# Nanobody substitutions against phosphoribosyl-ATP pyrophosphatase

The target is phosphoribosyl-ATP pyrophosphatase from Eubacteriales: MNQNNVIKDLYEIIEDRKINPGENSYTSYLFEKGLDKILKKVGEECSEVIIGSKNNNKNEIIYEISDLIYHILVLMVEQNIKLEDIEKELSKRREKTGNKKPERIGVDKNS

The starting binder is a nanobody, numbered sequentially: DVQLVESGGGLVQPGGSLRLSCAASESYSISGNMAWYRQGPGEQRELVAVIEKDGDIYYADSVKGRFTISRDNAKNMVYLLMSNLRPEDTAVYYCNRALTYPWGQGTQVTVSS

Predicted complex (target, then binder):
Amino acid sequence: MNQNNVIKDLYEIIEDRKINPGENSYTSYLFEKGLDKILKKVGEECSEVIIGSKNNNKNEIIYEISDLIYHILVLMVEQNIKLEDIEKELSKRREKTGNKKPERIGVDKNS
Amino acid sequence: DVQLVESGGGLVQPGGSLRLSCAASESYSISGNMAWYRQGPGEQRELVAVIEKDGDIYYADSVKGRFTISRDNAKNMVYLLMSNLRPEDTAVYYCNRALTYPWGQGTQVTVSS
Repeated sequence: MNQNNVIKDLYEIIEDRKINPGENSYTSYLFEKGLDKILKKVGEECSEVIIGSKNNNKNEIIYEISDLIYHILVLMVEQNIKLEDIEKELSKRREKTGNKKPERIGVDKNS
Repeated sequence: DVQLVESGGGLVQPGGSLRLSCAASESYSISGNMAWYRQGPGEQRELVAVIEKDGDIYYADSVKGRFTISRDNAKNMVYLLMSNLRPEDTAVYYCNRALTYPWGQGTQVTVSS
């Protein structure tokens, strides 16, 4: 299974930019500006995803989703949230003890 | 298919100035986060400047105080005014949206004494 190594690699780069701000970068600049700036960027990129989707522009949607993911990772580093924390939460939501075998027709709408 | 075209590069002496231009096609919006990148010989591509949607501007430390990013929405252009150029500014310069991989051919700037 793909371990989503690109996202993990990106998270580690972003974390390094916070720890080692001596090498000036846009990521370090975001941490220097602080939480309110990072939150503003997340909101803006989310709005751009909506606009791109309404315009039915696949390349724009891919760009804006990627930019949103980037800024969410910056937010996570700022708030000391690890990728493992998200994975554990999502794993809990997928944990099933009832119907363990999905029906062959009429698959679940949420997964 | 070509949405952004960089131009204005050239050979310049140390201490000189150049203005780079990034012309966007009529269908390409430059009102978002726009950026200039550069890549020197044998070096990794680096971010030089960002002009954000809200007008905030970021500069890399190596160019702060010497370079100015701007945009002209009426002409659909993004600019990089480079002043007091140094040999270490020698690179291919690329325009694109911030945090993307630049795809254009770029424009070569060579600073040589």

All structures and binding effects here are computed, not measured.

Trial 1. The binder changes V to L at position 50 and D to E at position 54, both in CDR2. V50 touches target Y26, and D54 forms a salt bridge with target K40. The modelled interface holds level, so the start remains the parent sequence. L50 adds target Y29 and E54 adds target K37 and K41, but lingering repulsion from target E44 may limit any benefit.

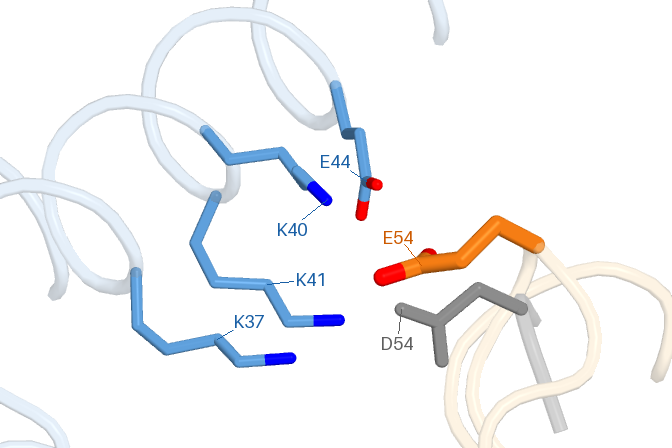
D to E at position 54, with the old side chain gray, the new one orange, and target K37, K40, K41 and E44 blue. These views use one predicted model apiece and draw its polar contacts as dashes; the text counts only contacts that most of the models share.

Trial 2. The substitutions are E to G at position 52, K to E at position 53 and, in CDR3, L to M at position 99. E52 bonds with target Y26 and K37, K53 pairs with target E48, and L99 touches target Y26 and Y70. By the model, this variant is less likely to bind. No reliable pose emerges, but removing one complementary charge and reversing another could be responsible.

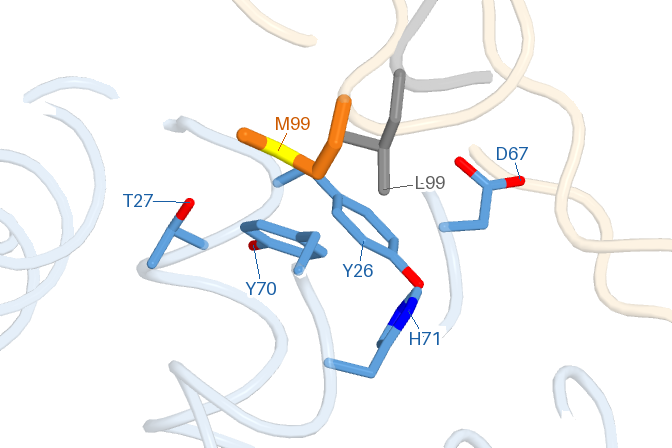
L to M at position 99, with target Y26, D67 and Y70.

Trial 3. CDR3 takes A to I at position 98 and T to I at position 100. Both old residues contact target Y63, A98 through a backbone hydrogen bond. Predicted binding is about the same, and the parent sequence stays. I98 meets target Y26 and I100 meets target L10, apparently an even trade.

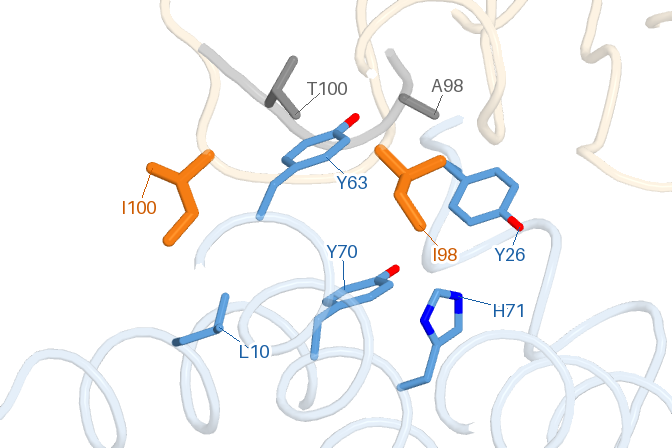
A to I at position 98 and T to I at position 100, with target L10, Y26 and Y63.

Trial 4. S to V at position 29 replaces a CDR1 residue with no consistent target contact. The modelled interface improves, and this becomes the parent sequence. V29 rests against target Y63, while binder Y28 gains target E60 and Y63. A small hydrophobic group probably helps seat the loop on the aromatic ring.

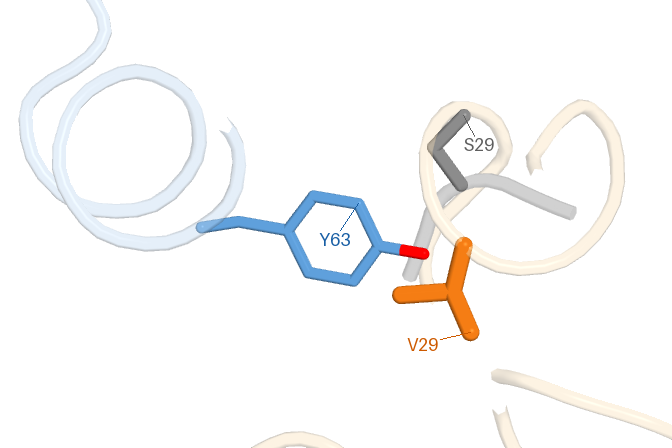
S to V at position 29 beside target Y63, with the old binder laid onto the new pose.

Trial 5. This trial combines Y to F at position 28, V to T at position 29 and, in CDR3, R to F at position 97. All three old residues touch target Y63, and Y28 also meets target E60. The combination is expected to hurt. F28 keeps only target E60, T29 disengages, and F97 turns to target Y26. Breaking up the cluster around target Y63 is the likely cost.

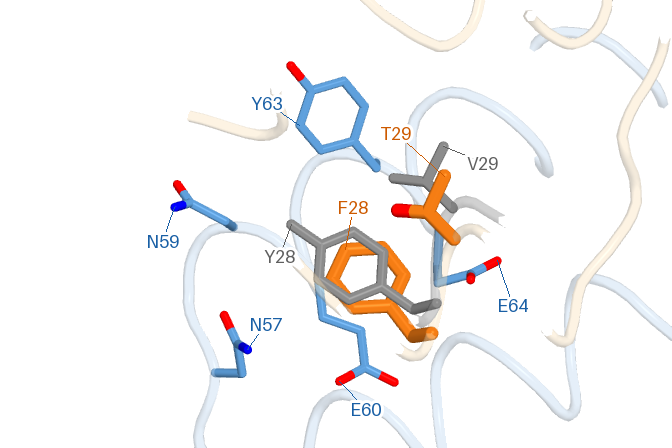
Y to F at position 28 and V to T at position 29, with target E60 and Y63.

Trial 6. CDR3 receives A to L at position 98 and L to R at position 99. In the parent sequence, A98 touches target Y26, and L99 touches target D67 and Y70. The model finds binding more likely, and both substitutions are kept. In a shifted pose, L98 retains target Y26 and R99 retains target Y70, while binder E46 and E52 gain hydrogen bonds to target N24 and Y26, respectively. The benefit may come from this reseating.

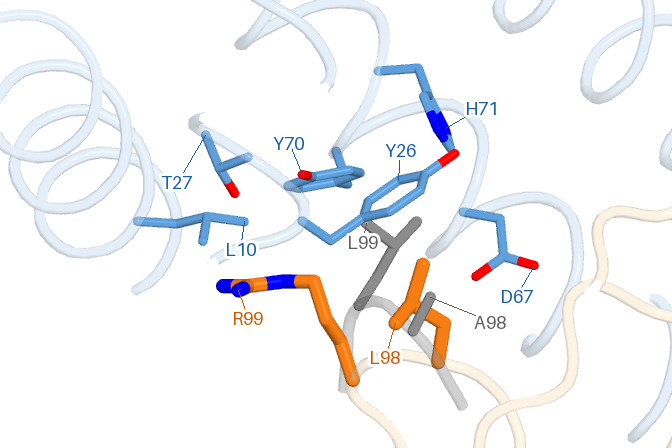
A to L at position 98 and L to R at position 99, with target Y26, D67 and Y70.

Trial 7. The binder takes D to Y at position 54, R to K at position 97 and R to Q at position 99. D54 contacts target K40 and E44, R97 contacts target Y63, E64 and D67, and R99 lies against target Y70. The modelled interface deteriorates. The pose moves and Y54 hydrogen-bonds to target E48, but the salt bridges from position 54 to target K40 and from position 97 to target E64 disappear, and Q99 has no stable partner. These losses plausibly outweigh the gain.

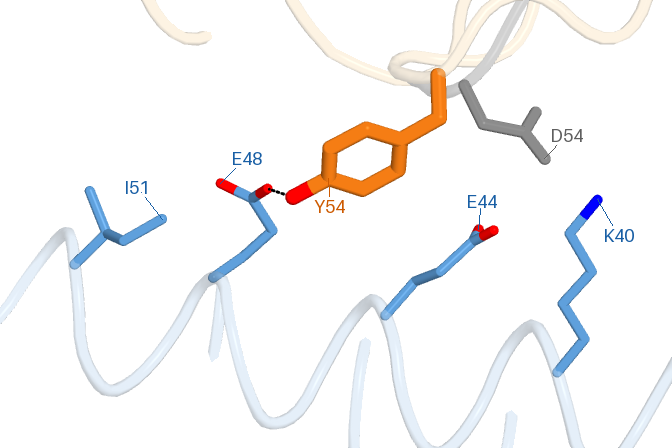
D to Y at position 54, with target K40, E44 and E48.

Trial 8. The substitutions are N to Y at position 33 in CDR1, D to N at position 54 and L to M at position 98. N33 hydrogen-bonds to target K41 and E45, D54 pairs with target K40, and L98 touches target Y26. Binding becomes less likely, by the model. In an altered pose, Y33 lies against target Y26, K41 and H71, N54 only grazes target K40, and M98 moves to target D67 and Y70. Packing may be a poor replacement for the lost polar bonds.

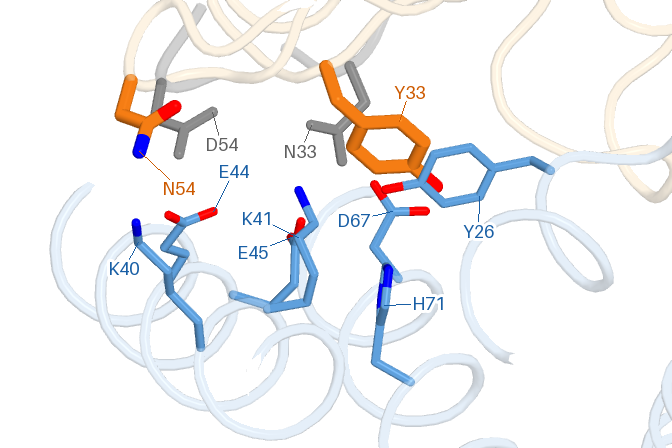
N to Y at position 33 and D to N at position 54, with target Y26, K40, K41 and E45.

Trial 9. Y to Q at position 28 replaces a ring that rests on target N59, E60 and Y63. This substitution is expected to hurt. Q28 makes no lasting contact, and although binder R97 gains a salt bridge to target E60, the ring's broad surface appears to matter more.

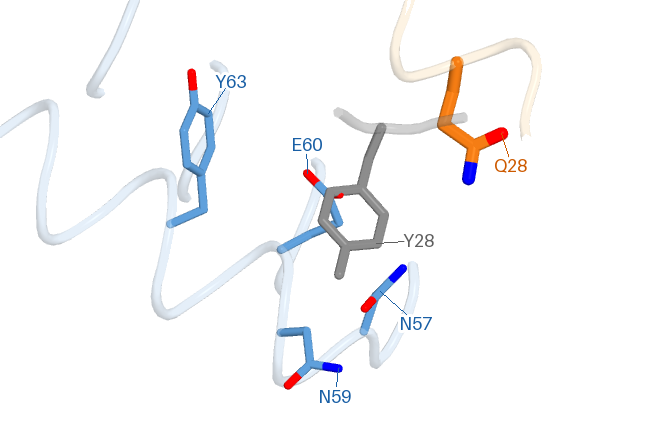
Y to Q at position 28, with target N59, E60 and Y63.

Trial 10. N to Y at position 33 comes with T to V at position 100. N33 bonds to target K41 and E45, and T100 touches target Y63. The modelled interface deteriorates sharply. V100 keeps its contact, but Y33 only brushes target Y26, K41 and E45, and binder E46 loses its bond to target N24. As in trial 8, a bulky ring seems ill suited to this polar site.

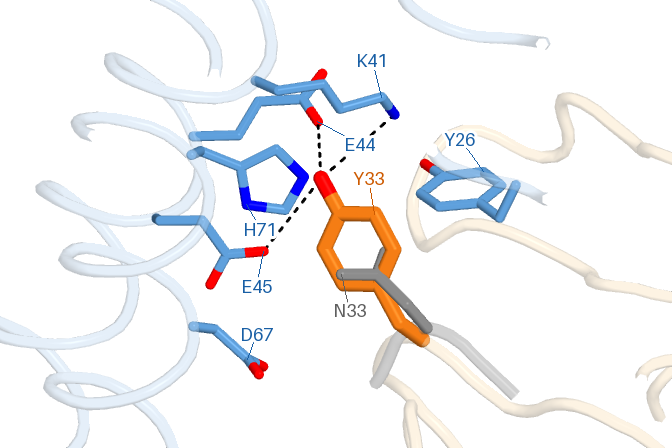
N to Y at position 33, with target Y26, K41 and E45.

Trial 11. The substitutions are I to V at position 57 in CDR2, L to I at position 98 and R to S at position 99. I57 grazes target Y29, L98 touches target Y26, and R99 touches target Y70. The model makes this variant less likely to bind. I98 keeps its partner, but the pose shifts, S99 meets target S25, and the hydrogen bonds gained in trial 6 vanish. A long side chain at position 99 may help hold the parent's pose.

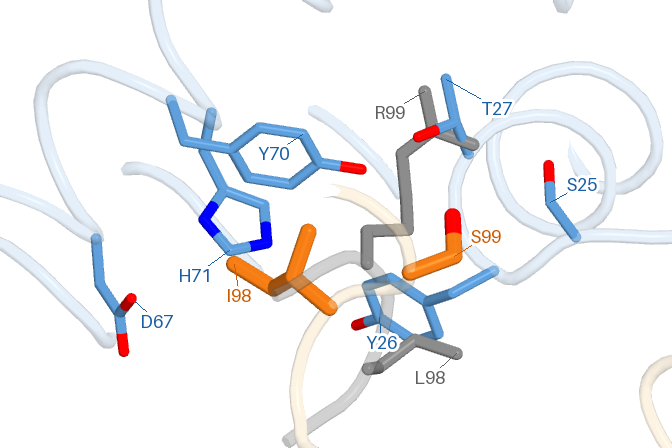
L to I at position 98 and R to S at position 99, with target S25, Y26 and Y70 and the old binder laid onto the new pose.

Trial 12. This trial makes Y to R at position 28, K to Y at position 53 and D to L at position 56. Y28 touches target N59, E60 and Y63. In CDR2, K53 pairs with target E45, E48 and E64, and D56 with target K37 and K40. The set is expected to hurt badly. There is no dependable pose to inspect, but losing both CDR2 charges along with the CDR1 ring is a plausible cause.

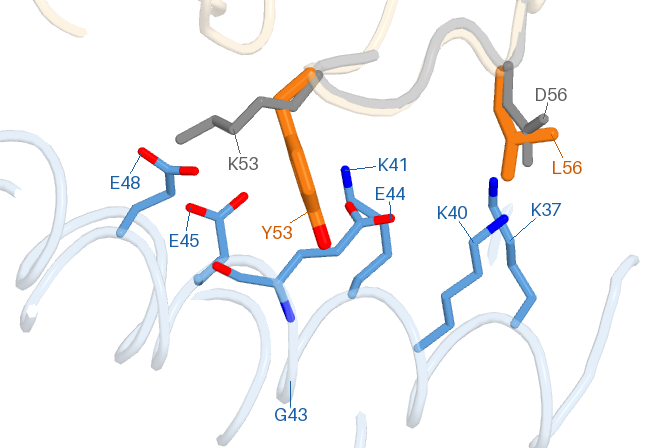
K to Y at position 53 and D to L at position 56, laid onto the earlier design's pose, with target K37, K40, E45 and E48.

Trial 13. D to R at position 54 accompanies R to G at position 97. D54 contacts target K40 and E44, while R97 lies on target Y63 and pairs with target E64 and D67. By the model, binding is far less likely. R54 touches target E44 without a salt bridge, G97 has no steady partner, and binder R99 loses target Y70. Removing the R97 side chain probably loosens CDR3, though its effect is not isolated.

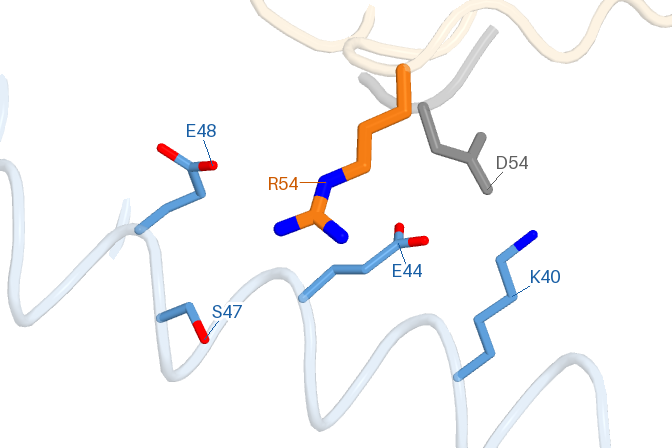
D to R at position 54, with target K40, E44 and E48.

Trial 14. The binder changes N to D at position 33, K to R at position 53 and, in CDR3, Y to S at position 101. N33 bonds to target K41 and E45, K53 pairs with target E45, E48 and E64, and Y101 skims target Y63. The modelled interface improves, and all three enter the parent sequence. D33 forms a salt bridge with target K41 despite nearby target E45, R53 and S101 keep the old contacts, and binder R99 now pairs with target D67. Better charge matching may explain the gain.

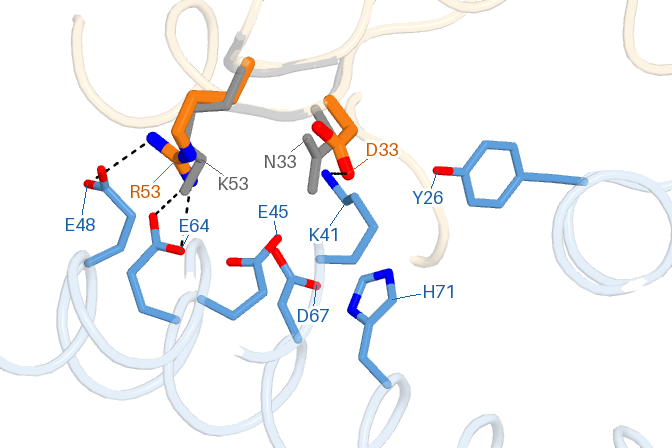
N to D at position 33 and K to R at position 53, with target K41, E45, E48 and E64.

Trial 15. CDR2 takes D to N at position 54 and Y to W at position 58. D54 pairs with target K40 near target E44, and Y58 touches target Y29. The pair is expected to make little difference and is not kept. N54 hydrogen-bonds to target E44, and W58 adds target N24. Relief from repulsion may offset the lost salt bridge.

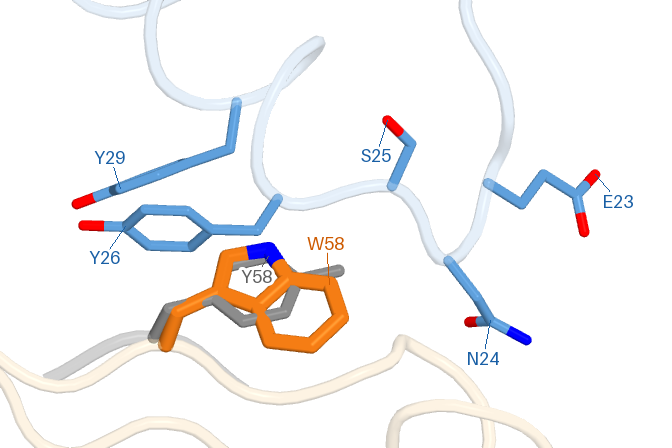
Y to W at position 58, with target N24, Y26 and Y29.

Trial 16. The substitutions are D to K at position 54 and Y to L at position 58. Again, D54 sits by target K40 and E44, and Y58 by target Y29. The variant is more likely to bind, by the model, and becomes the parent sequence. K54 rests against target E44, and L58 touches both target Y26 and Y29. Removing the repulsion between acids, fitting leucine against two rings, or both could account for this.

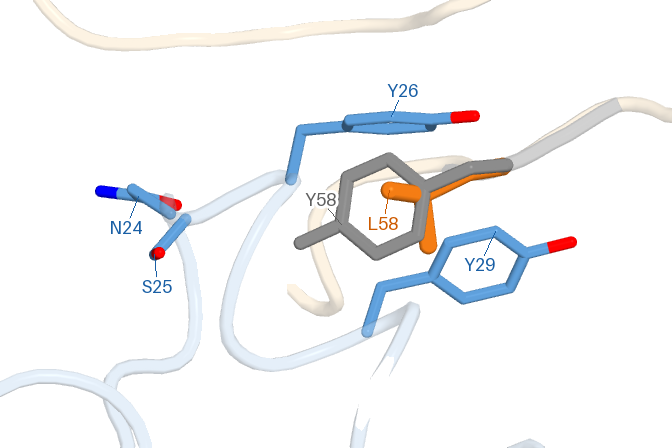
Y to L at position 58, with target Y26 and Y29.

Trial 17. D to N at position 33 is combined with L to R at position 98. D33 pairs with target K41, and L98 touches target Y26. The modelled interface deteriorates greatly. N33 hydrogen-bonds to target K41 and E45, R98 takes target D67 and Y70 from binder R99, and binder R97 loses target E64. Since N33 served in earlier parent sequences, competition among adjacent arginines is the likelier cause.

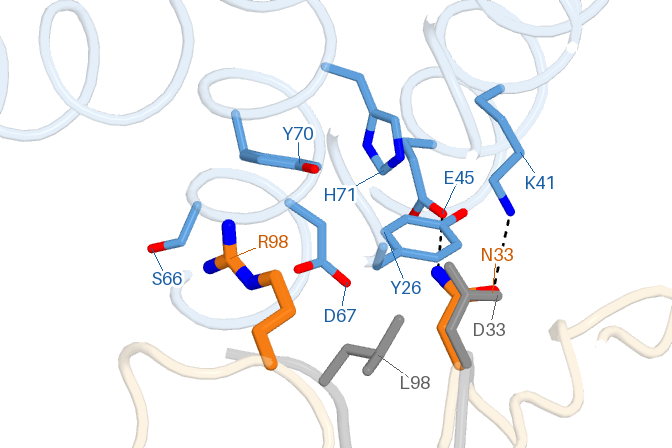
D to N at position 33 and L to R at position 98, with target Y26, K41, D67 and Y70.

The best design comes from trial 16, retains the substitutions of trials 4, 6 and 14, and is predicted to be far more likely to bind than the start: DVQLVESGGGLVQPGGSLRLSCAASESYVISGDMAWYRQGPGEQRELVAVIERKGDILYADSVKGRFTISRDNAKNMVYLLMSNLRPEDTAVYYCNRLRTSPWGQGTQVTVSS

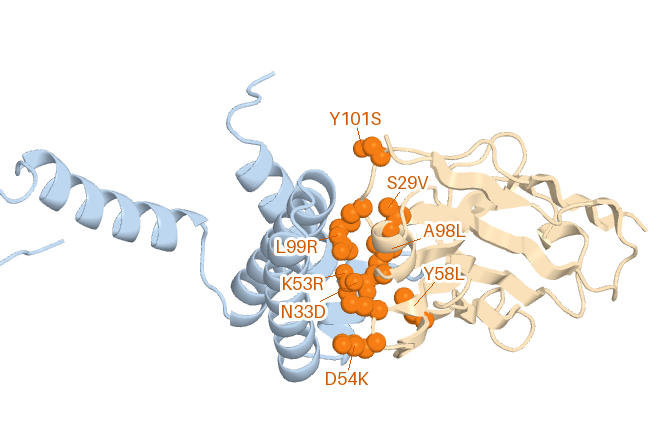
The final complex, with the target pale blue, the binder pale orange and side chains that differ from the start as orange spheres.

The predictions favor a binder that covers the target's tyrosines and matches the charges along its helices. Around target Y63, they favor an aromatic residue at binder position 28 and a small hydrophobic one at position 29, the only preferences tested singly. Hydrophobic V50, L58 and L98 cover target Y26, which also hydrogen-bonds to binder E52. Acidic side chains at binder positions 33, 52 and 56 meet the target's K37, K40 and K41 patch. Arginines at positions 53, 97 and 99 meet the acidic patch of target E45, E48, E64 and D67, with the last two also lying on target Y63 and Y70, respectively. Position 54 appears more permissive, with lysine favored in combination with L58.

The predictions disfavor designs that put tyrosine at binder position 33, remove or reverse the charges at positions 52, 53 and 56, replace R97 or R99, or crowd another arginine between them. Extra contacts alone do not reliably improve the modelled interface.